Biochemist: The target is a DUF6968 domain-containing protein from Nocardia.

Target sequence: MVPTACSLALADLHASRHRVAGMTTWELGEPVATRELRKGENSVTVVFGKPQQAEGGGYYCPVRVDGIEADPTTRAIFGMDSVQALIEAMSFAGRVLEATGEYTFEGGPDLGFPRG

Starting minibinder: GNNKGKLPTFTYTYKDKNGNTRVLHATFPKGFTAEIIKKLDDDTLRAILFQFEDVPQKVLDEAVKALKKQFQ

This is the structural model for those sequences.
């Protein structure tokens, strides 16, 4: 493993970035859909990866939000098949981002993701 | 409504770093029966719980243990 500028000592100060503790990271893989949002003057991109079958059961759809953090984390949103995983991933993005009240889509607060 | 009364749920109460009581409340998507949930590996369960509450890894690990007990 090649160390980055953000050392293990710094990772220890920020428990959420503790990579050497065996924490599973999820890969985005092939992007299949995106949505462009605004956070004030900043452009923000929600990226959905191709739904994949998980070794440990179920399917997941990777989700990443670009344009906020320099090193964004990919989330794995699970479903019983690839369709459910994709729908759940879009609903997750809507739920999390709309809850902040900080984002707009095409000038409005409704980000256009599926609900419930 | 956006809530289904038949979907499996899991609730886990914990203390954040400031000592405040917080609640992780997860509702599993359709098809995740108790039989399926108990067969999922720990990484998958952590990912599922993490989508409902942004909690530290330590809390996720303990929540997964509690979840496995509930669906045992």
């Amino acid at each position: 493993m090649v160390p980055t500028a953000c050392s293990l000592a710094l990772a220890d100060l920020h428990a959420s970035r503790h990579r050497v503790a065996g924490m599973t990271t999820w890969e985005l893989g092939e992007p299949v859909a995106t949505r462009e949002l605004r956070k004030g003057e900043n452009s923000v991109t929600v990226v959905f990866g191709k739904p994949q079958q998980a070794e440990g059961g179920g399917y997941y759809c990777p989700v990443r939000v670009d344009g906020i953090e320099a090193d964004p984390t990919t989330r794995a949103i699970f479903g019983m098949d690839s369709v459910q995983a994709l729908i759940e991933a879009m609903s997750f993005a809507g739920r999390v981002l709309e809850a902040t009240g900080e984002y707009t889509f095409e000038g409005g607060p409704d980000l256009g993701f599926p609900r419930g | 409504g956006n809530n289904k009364g038949k979907l499996p749920t899991f609730t886990y109460t914990y203390k954040d770093k400031n000592g405040n009581t917080r609640v992780l409340h997860a509702t599993f998507p359709k098809g995740f029966t108790a039989e399926i949930i108990k067969k999922l590996d720990d990484d998958t369960l952590r990912a599922i719980l993490f989508q409902f509450e942004d909690v530290p890894q330590k809390v996720l690990d303990e929540a997964v243990k509690a979840l496995k007990k509930q669906f045992q």

Structural biologist: All structures and binding effects here come from computation rather than measurement.

Biochemist: What does I36M/T44G/F52H do to the binder? I36 rests on target M80, T44 lies against target F78, and F52 grazes target R95.

Structural biologist: It is predicted to be beneficial, and all three edits carry forward. M36 reaches target G57 as well as M80, G44 skims target W26 and F78, and H52 has no lasting contact. Binder P29 moves onto target F78 and G79. Removing the threonine side chain may let the binder settle around F78.

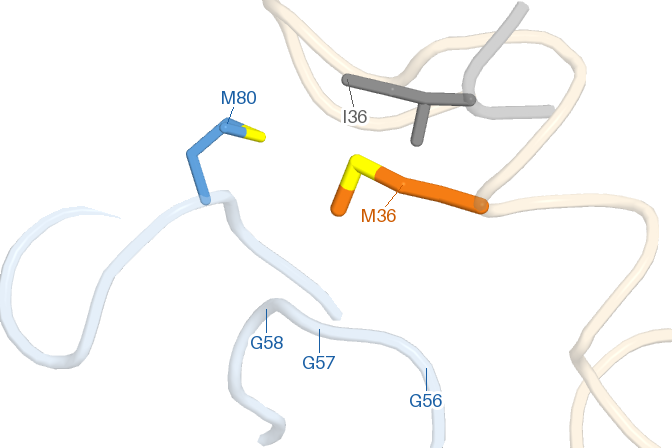
I36M near target G57 and M80, with the old side chain gray, the new one orange and target residues blue. The close-ups each come from a single predicted structure, whose polar contacts are dashed; the description keeps to bonds found in a majority of the models.

Biochemist: And K30Y/L40R/D41Q? K30 brushes target M80 and Q84, L40 brushes target E55 and F78, and D41 forms a salt bridge with target R17.

Structural biologist: This variant scores far below the best design so far, with no reliable binding arrangement. Neutral glutamine cannot keep the salt bridge, which may contribute.

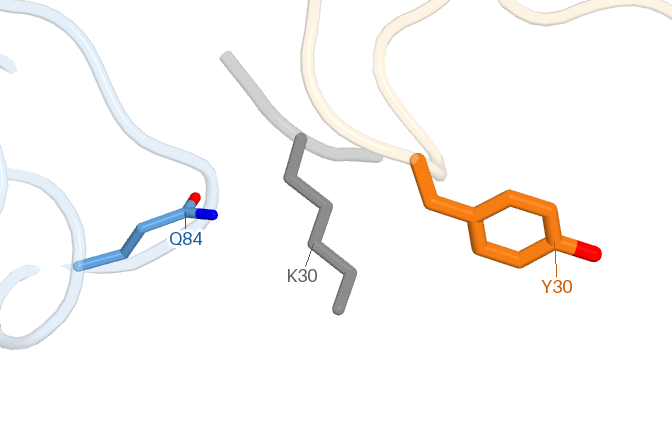
K30Y near target Q84, overlaid on the earlier design's pose.

Biochemist: What about F32I/D43E/R46A? F32 covers target F78, G79 and M80. D43 pairs with target R17 and R19 and hydrogen-bonds to T24, while binder R46 sits near that same R19.

Structural biologist: The modelled interaction gets much weaker, and the binder's placement is uncertain. Glutamate keeps the charge but may be too long for this network, while isoleucine lacks the ring's flat packing surface.

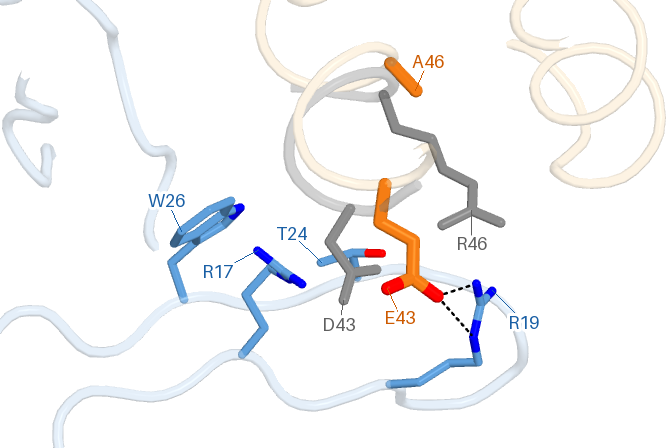
D43E/R46A with target R17, R19, T24 and W26.

Biochemist: How does K30H/R46K fare? K30 lightly touches target M80 and Q84, and R46 neighbours target R19.

Structural biologist: It is predicted to be strongly deleterious, leaving no dependable pose. Positive charge alone may not suffice at position 46, though the histidine could equally be responsible.

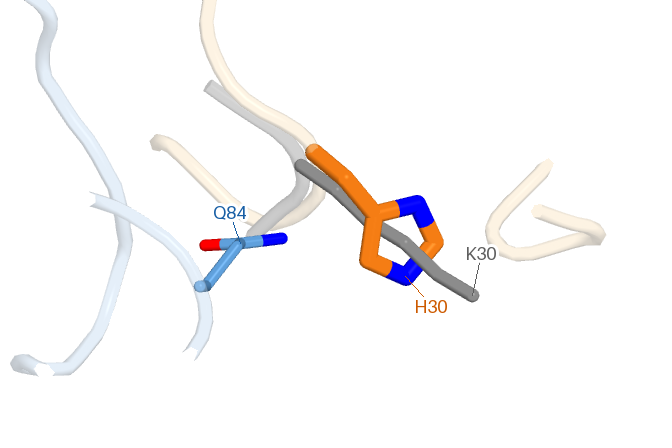
K30H beside target Q84.

Biochemist: And F32Y/Q57P? Loop residue F32 lies on target F78, G79 and M80, and Q57, in the third helix, hydrogen-bonds to the backbone of target G22.

Structural biologist: This scores above the best design so far and replaces it. Y32 still contacts target G79 and M80 and adds a hydrogen bond to the G79 backbone. P57 nestles against target G22 and M23. The hydroxyl may anchor the loop while proline offers a rigid packing surface, but their contributions cannot be separated.

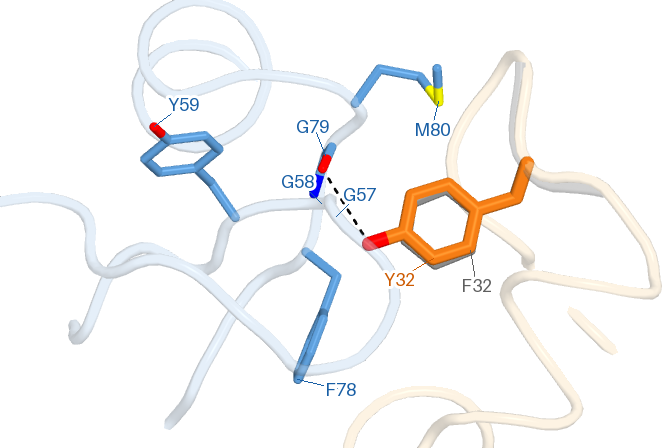
F32Y with target F78, G79 and M80.

Biochemist: What happens with T27P/R46I/V55A? Only R46 has steady partners, leaning on target R19 and hydrogen-bonding to target T24.

Structural biologist: Predicted binding weakens sharply. None of the new residues holds a contact, the binder shifts, and its D61 loses a salt bridge to target R19. Isoleucine probably lacks the reach of arginine, and proline may disturb the binder's second strand.

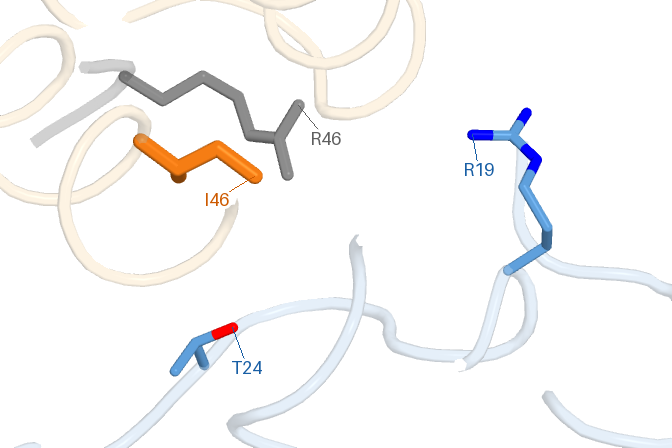
R46I with target R19 and T24.

Biochemist: What of P29Q/D43L/F50Y? P29 sits on target F78 and G79, D43 engages target R17, T24 and W26, and F50 meets target M23 and R75.

Structural biologist: The variant scores far below the best design so far and cannot be placed confidently. Leucine can make neither the salt bridge nor the side-chain hydrogen bond of aspartate, which is one plausible cause.

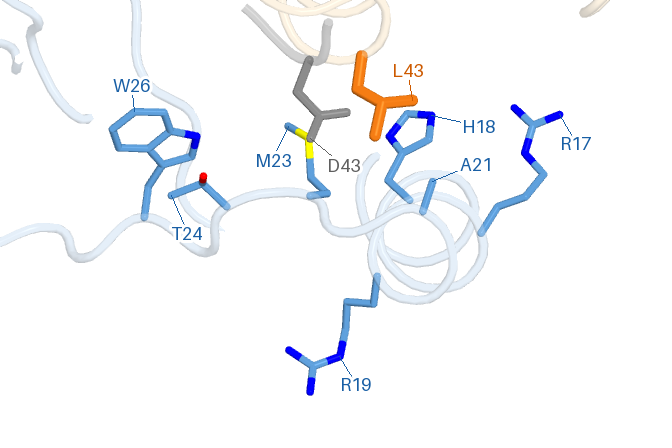
D43L among target R17, T24 and W26.

Biochemist: And L7S/F50H? L7 has no regular target partner. F50, in the second helix, rests against target M23 and R75, with a backbone hydrogen bond to the latter.

Structural biologist: The modelled interaction gets stronger, so both edits stay. H50 keeps those contacts and adds another hydrogen bond to target R75, while binder Q51 gains packing against target I77 and F92. S7 makes no steady contact, so the compact, polar ring is the likelier explanation.

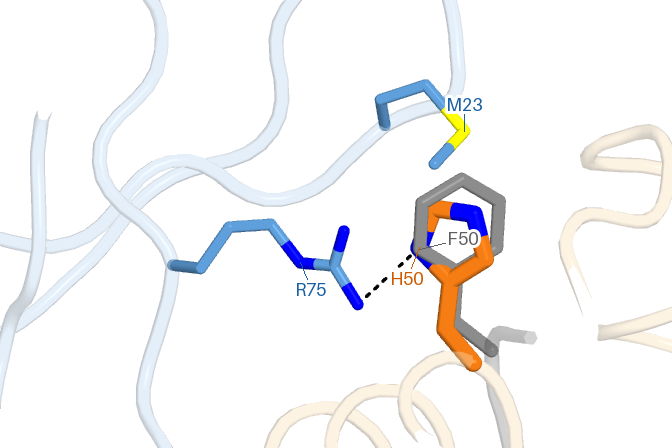
F50H with target M23 and R75.

Biochemist: How about R46A/L60I? R46 lies against target R19, and L60 just reaches target M23.

Structural biologist: The pair is predicted to be highly deleterious. Neither replacement maintains a target contact, and binder Q51 loses target F92. Packing between the two arginines may be worth more than their like charges cost.

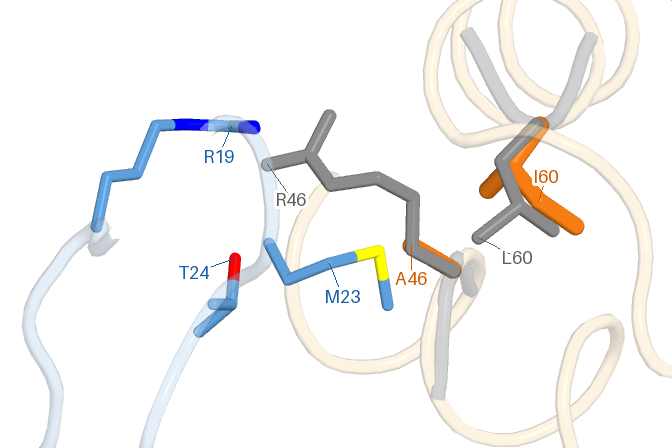
R46A/L60I near target R19, M23 and T24.

Biochemist: What does K30Q/D61E do? K30 now makes a backbone hydrogen bond to target Q84, and D61 a salt bridge to target R19.

Structural biologist: It scores below the best design so far. Both interactions survive, but binder D43 loses its salt bridge to target R17, binder R46 its packing on target R19, and binder H50 its extra bond to target R75. The longer acid may unsettle its surroundings.

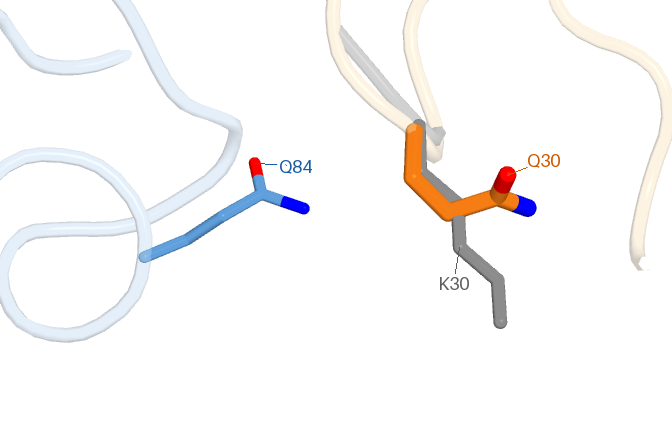
K30Q beside target Q84.

Biochemist: And M36T/L60W? M36, in the first helix, presses on target M80, while L60 grazes target M23.

Structural biologist: The modelled interaction becomes far weaker. T36 hardly reaches target M80, W60 still only grazes target M23, and the binder shifts, pulling its P57 off M23. Threonine may be too short, and the bulk of tryptophan brings no extra packing.

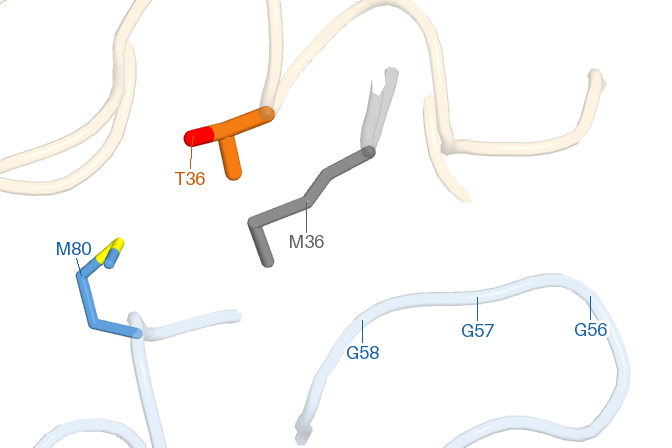
M36T near target G57 and M80.

Biochemist: What about D43W/H50Y/D61E? D43 contacts target R17, T24 and W26, H50 meets target M23 and R75, and D61 pairs with target R19.

Structural biologist: This scores far below the best design so far, without a trustworthy pose. Tryptophan removes a negative charge and probably crowds the site, though the other edits may add to the loss.

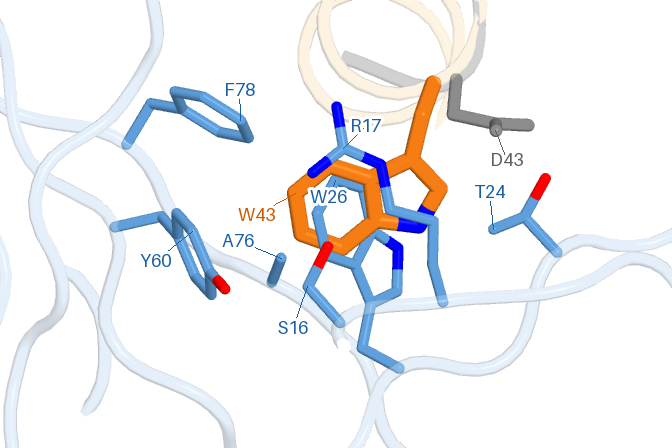
D43W overlaid on the earlier design's pose, with target R17, T24 and W26.

Biochemist: How does P29N/H50Y/P57N compare? P29 rests on target F78 and G79, H50 on target M23 and R75, and P57 on target G22 and M23.

Structural biologist: It is predicted to be severely deleterious, and no clear arrangement emerges. Losing two prolines may loosen the binder. Every variant with Y50 also fares poorly, though tyrosine never appears alone.

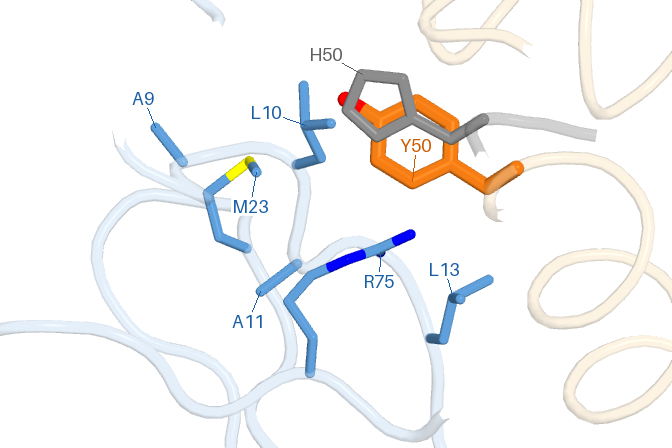
H50Y with target M23 and R75.

Biochemist: And G31D/G44N/R46L? G31 skims target M80, G44 skims target W26 and F78, and R46 leans on target R19.

Structural biologist: Predicted binding drops steeply. D31 and N44 gain packing on target M80 and F78 respectively, but L46 scarcely meets target R19, and binder D43 loses target W26. Side chains at the glycine positions may displace neighbouring contacts, or the missing arginine may dominate.

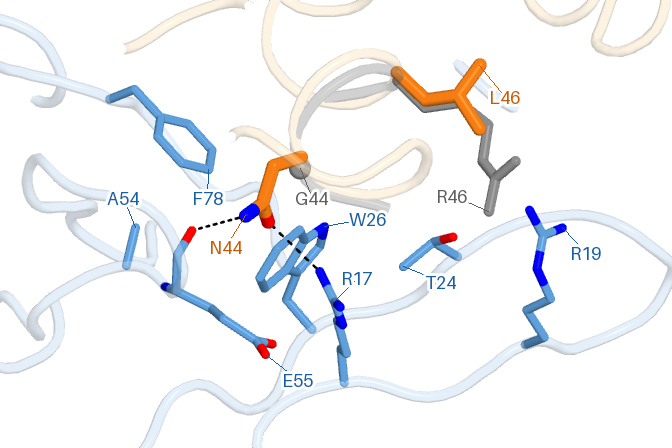
G44N/R46L with target R19, W26 and F78.

Biochemist: What follows from Y32F/D42A/P57D? Y32 hydrogen-bonds to target G79, D42 has no stable partner, and P57 contacts target G22 and M23.

Structural biologist: The variant scores far below the best design so far. F32 packs broadly but lacks the hydrogen bond, and D57 retains only target M23. Binder R46 and D61 both lose target R19. This supports a role for Y32, P57 or both.

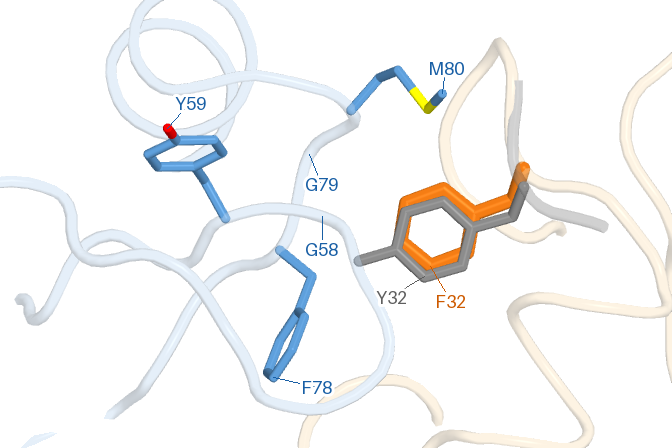
Y32F with target F78, G79 and M80.

Biochemist: And G31M/Y32K/R46E? G31 brushes target M80, Y32 engages target G79 and M80, and R46 lies against target R19.

Structural biologist: The modelled interaction weakens greatly, with no convincing pose, even though glutamate might be expected to attract target R19. Lost aromatic and arginine packing may outweigh any such attraction.

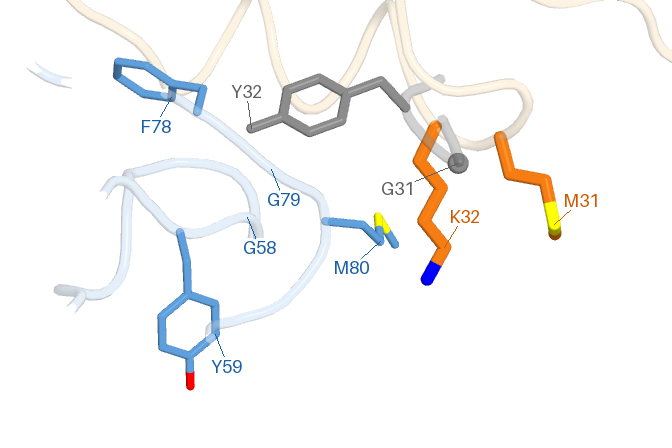
G31M/Y32K overlaid on the earlier design's pose, near target F78, G79 and M80.

Biochemist: What about P29T/Q51M? P29 sits against target F78 and G79, and Q51 against target I77 and F92.

Structural biologist: It is predicted to be strongly deleterious, and the binder's position is unresolved. Proline may hold the loop in shape, but there are no reliable contacts to explain the result.

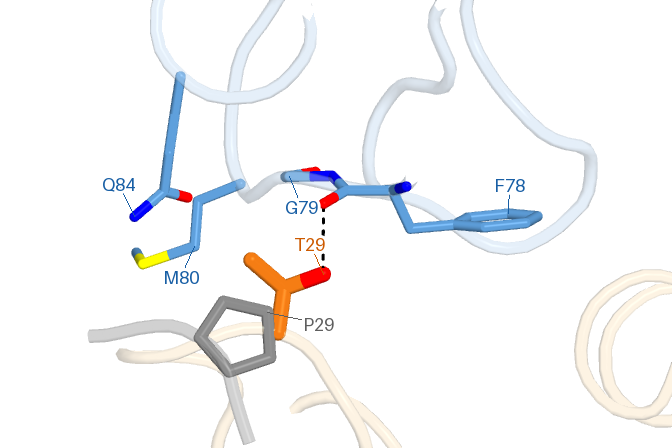
P29T near target F78 and G79.

Biochemist: Which design is best overall?

Structural biologist: The one carrying L7S/F32Y/I36M/T44G/F50H/F52H/Q57P, which scores far above the start and has a confidently predicted interface.

Final sequence: GNNKGKSPTFTYTYKDKNGNTRVLHATFPKGYTAEMIKKLDDDGLRAILHQHEDVPPKVLDEAVKALKKQFQ

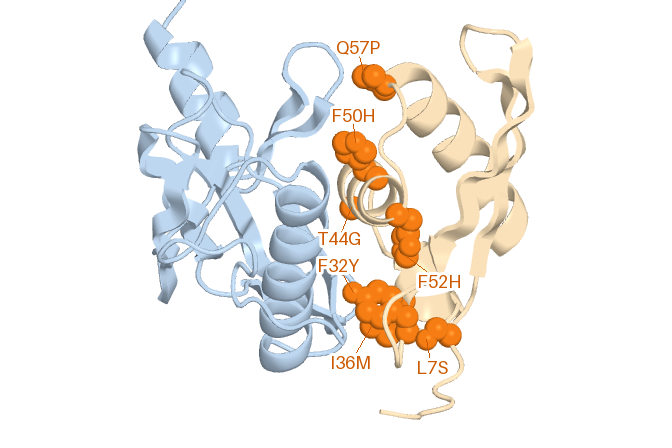
The final complex, with the target pale blue, the binder pale orange and side chains that differ from the start as orange spheres.

Biochemist: What does this target want from a binder?

Structural biologist: The predictions favor largely nonpolar cover over target F78, G79 and M80, supplied by binder P29, M36, L40, A47 and I48, with Y32 adding a hydrogen bond. They favor short acids at binder positions 41, 43 and 61 facing target R17 and R19, and arginine at 46 despite the like charge. Binder H50 offers target R75 a small hydrogen-bonding ring, Q51 lies on target I77 and F92, and P57 fits against target G22 and M23.

They disfavor variants that replace binder D43, R46 or either interface proline, shorten M36, enlarge G44 or put tyrosine at 50. Because the edits always come in groups, each single-position preference remains an inference.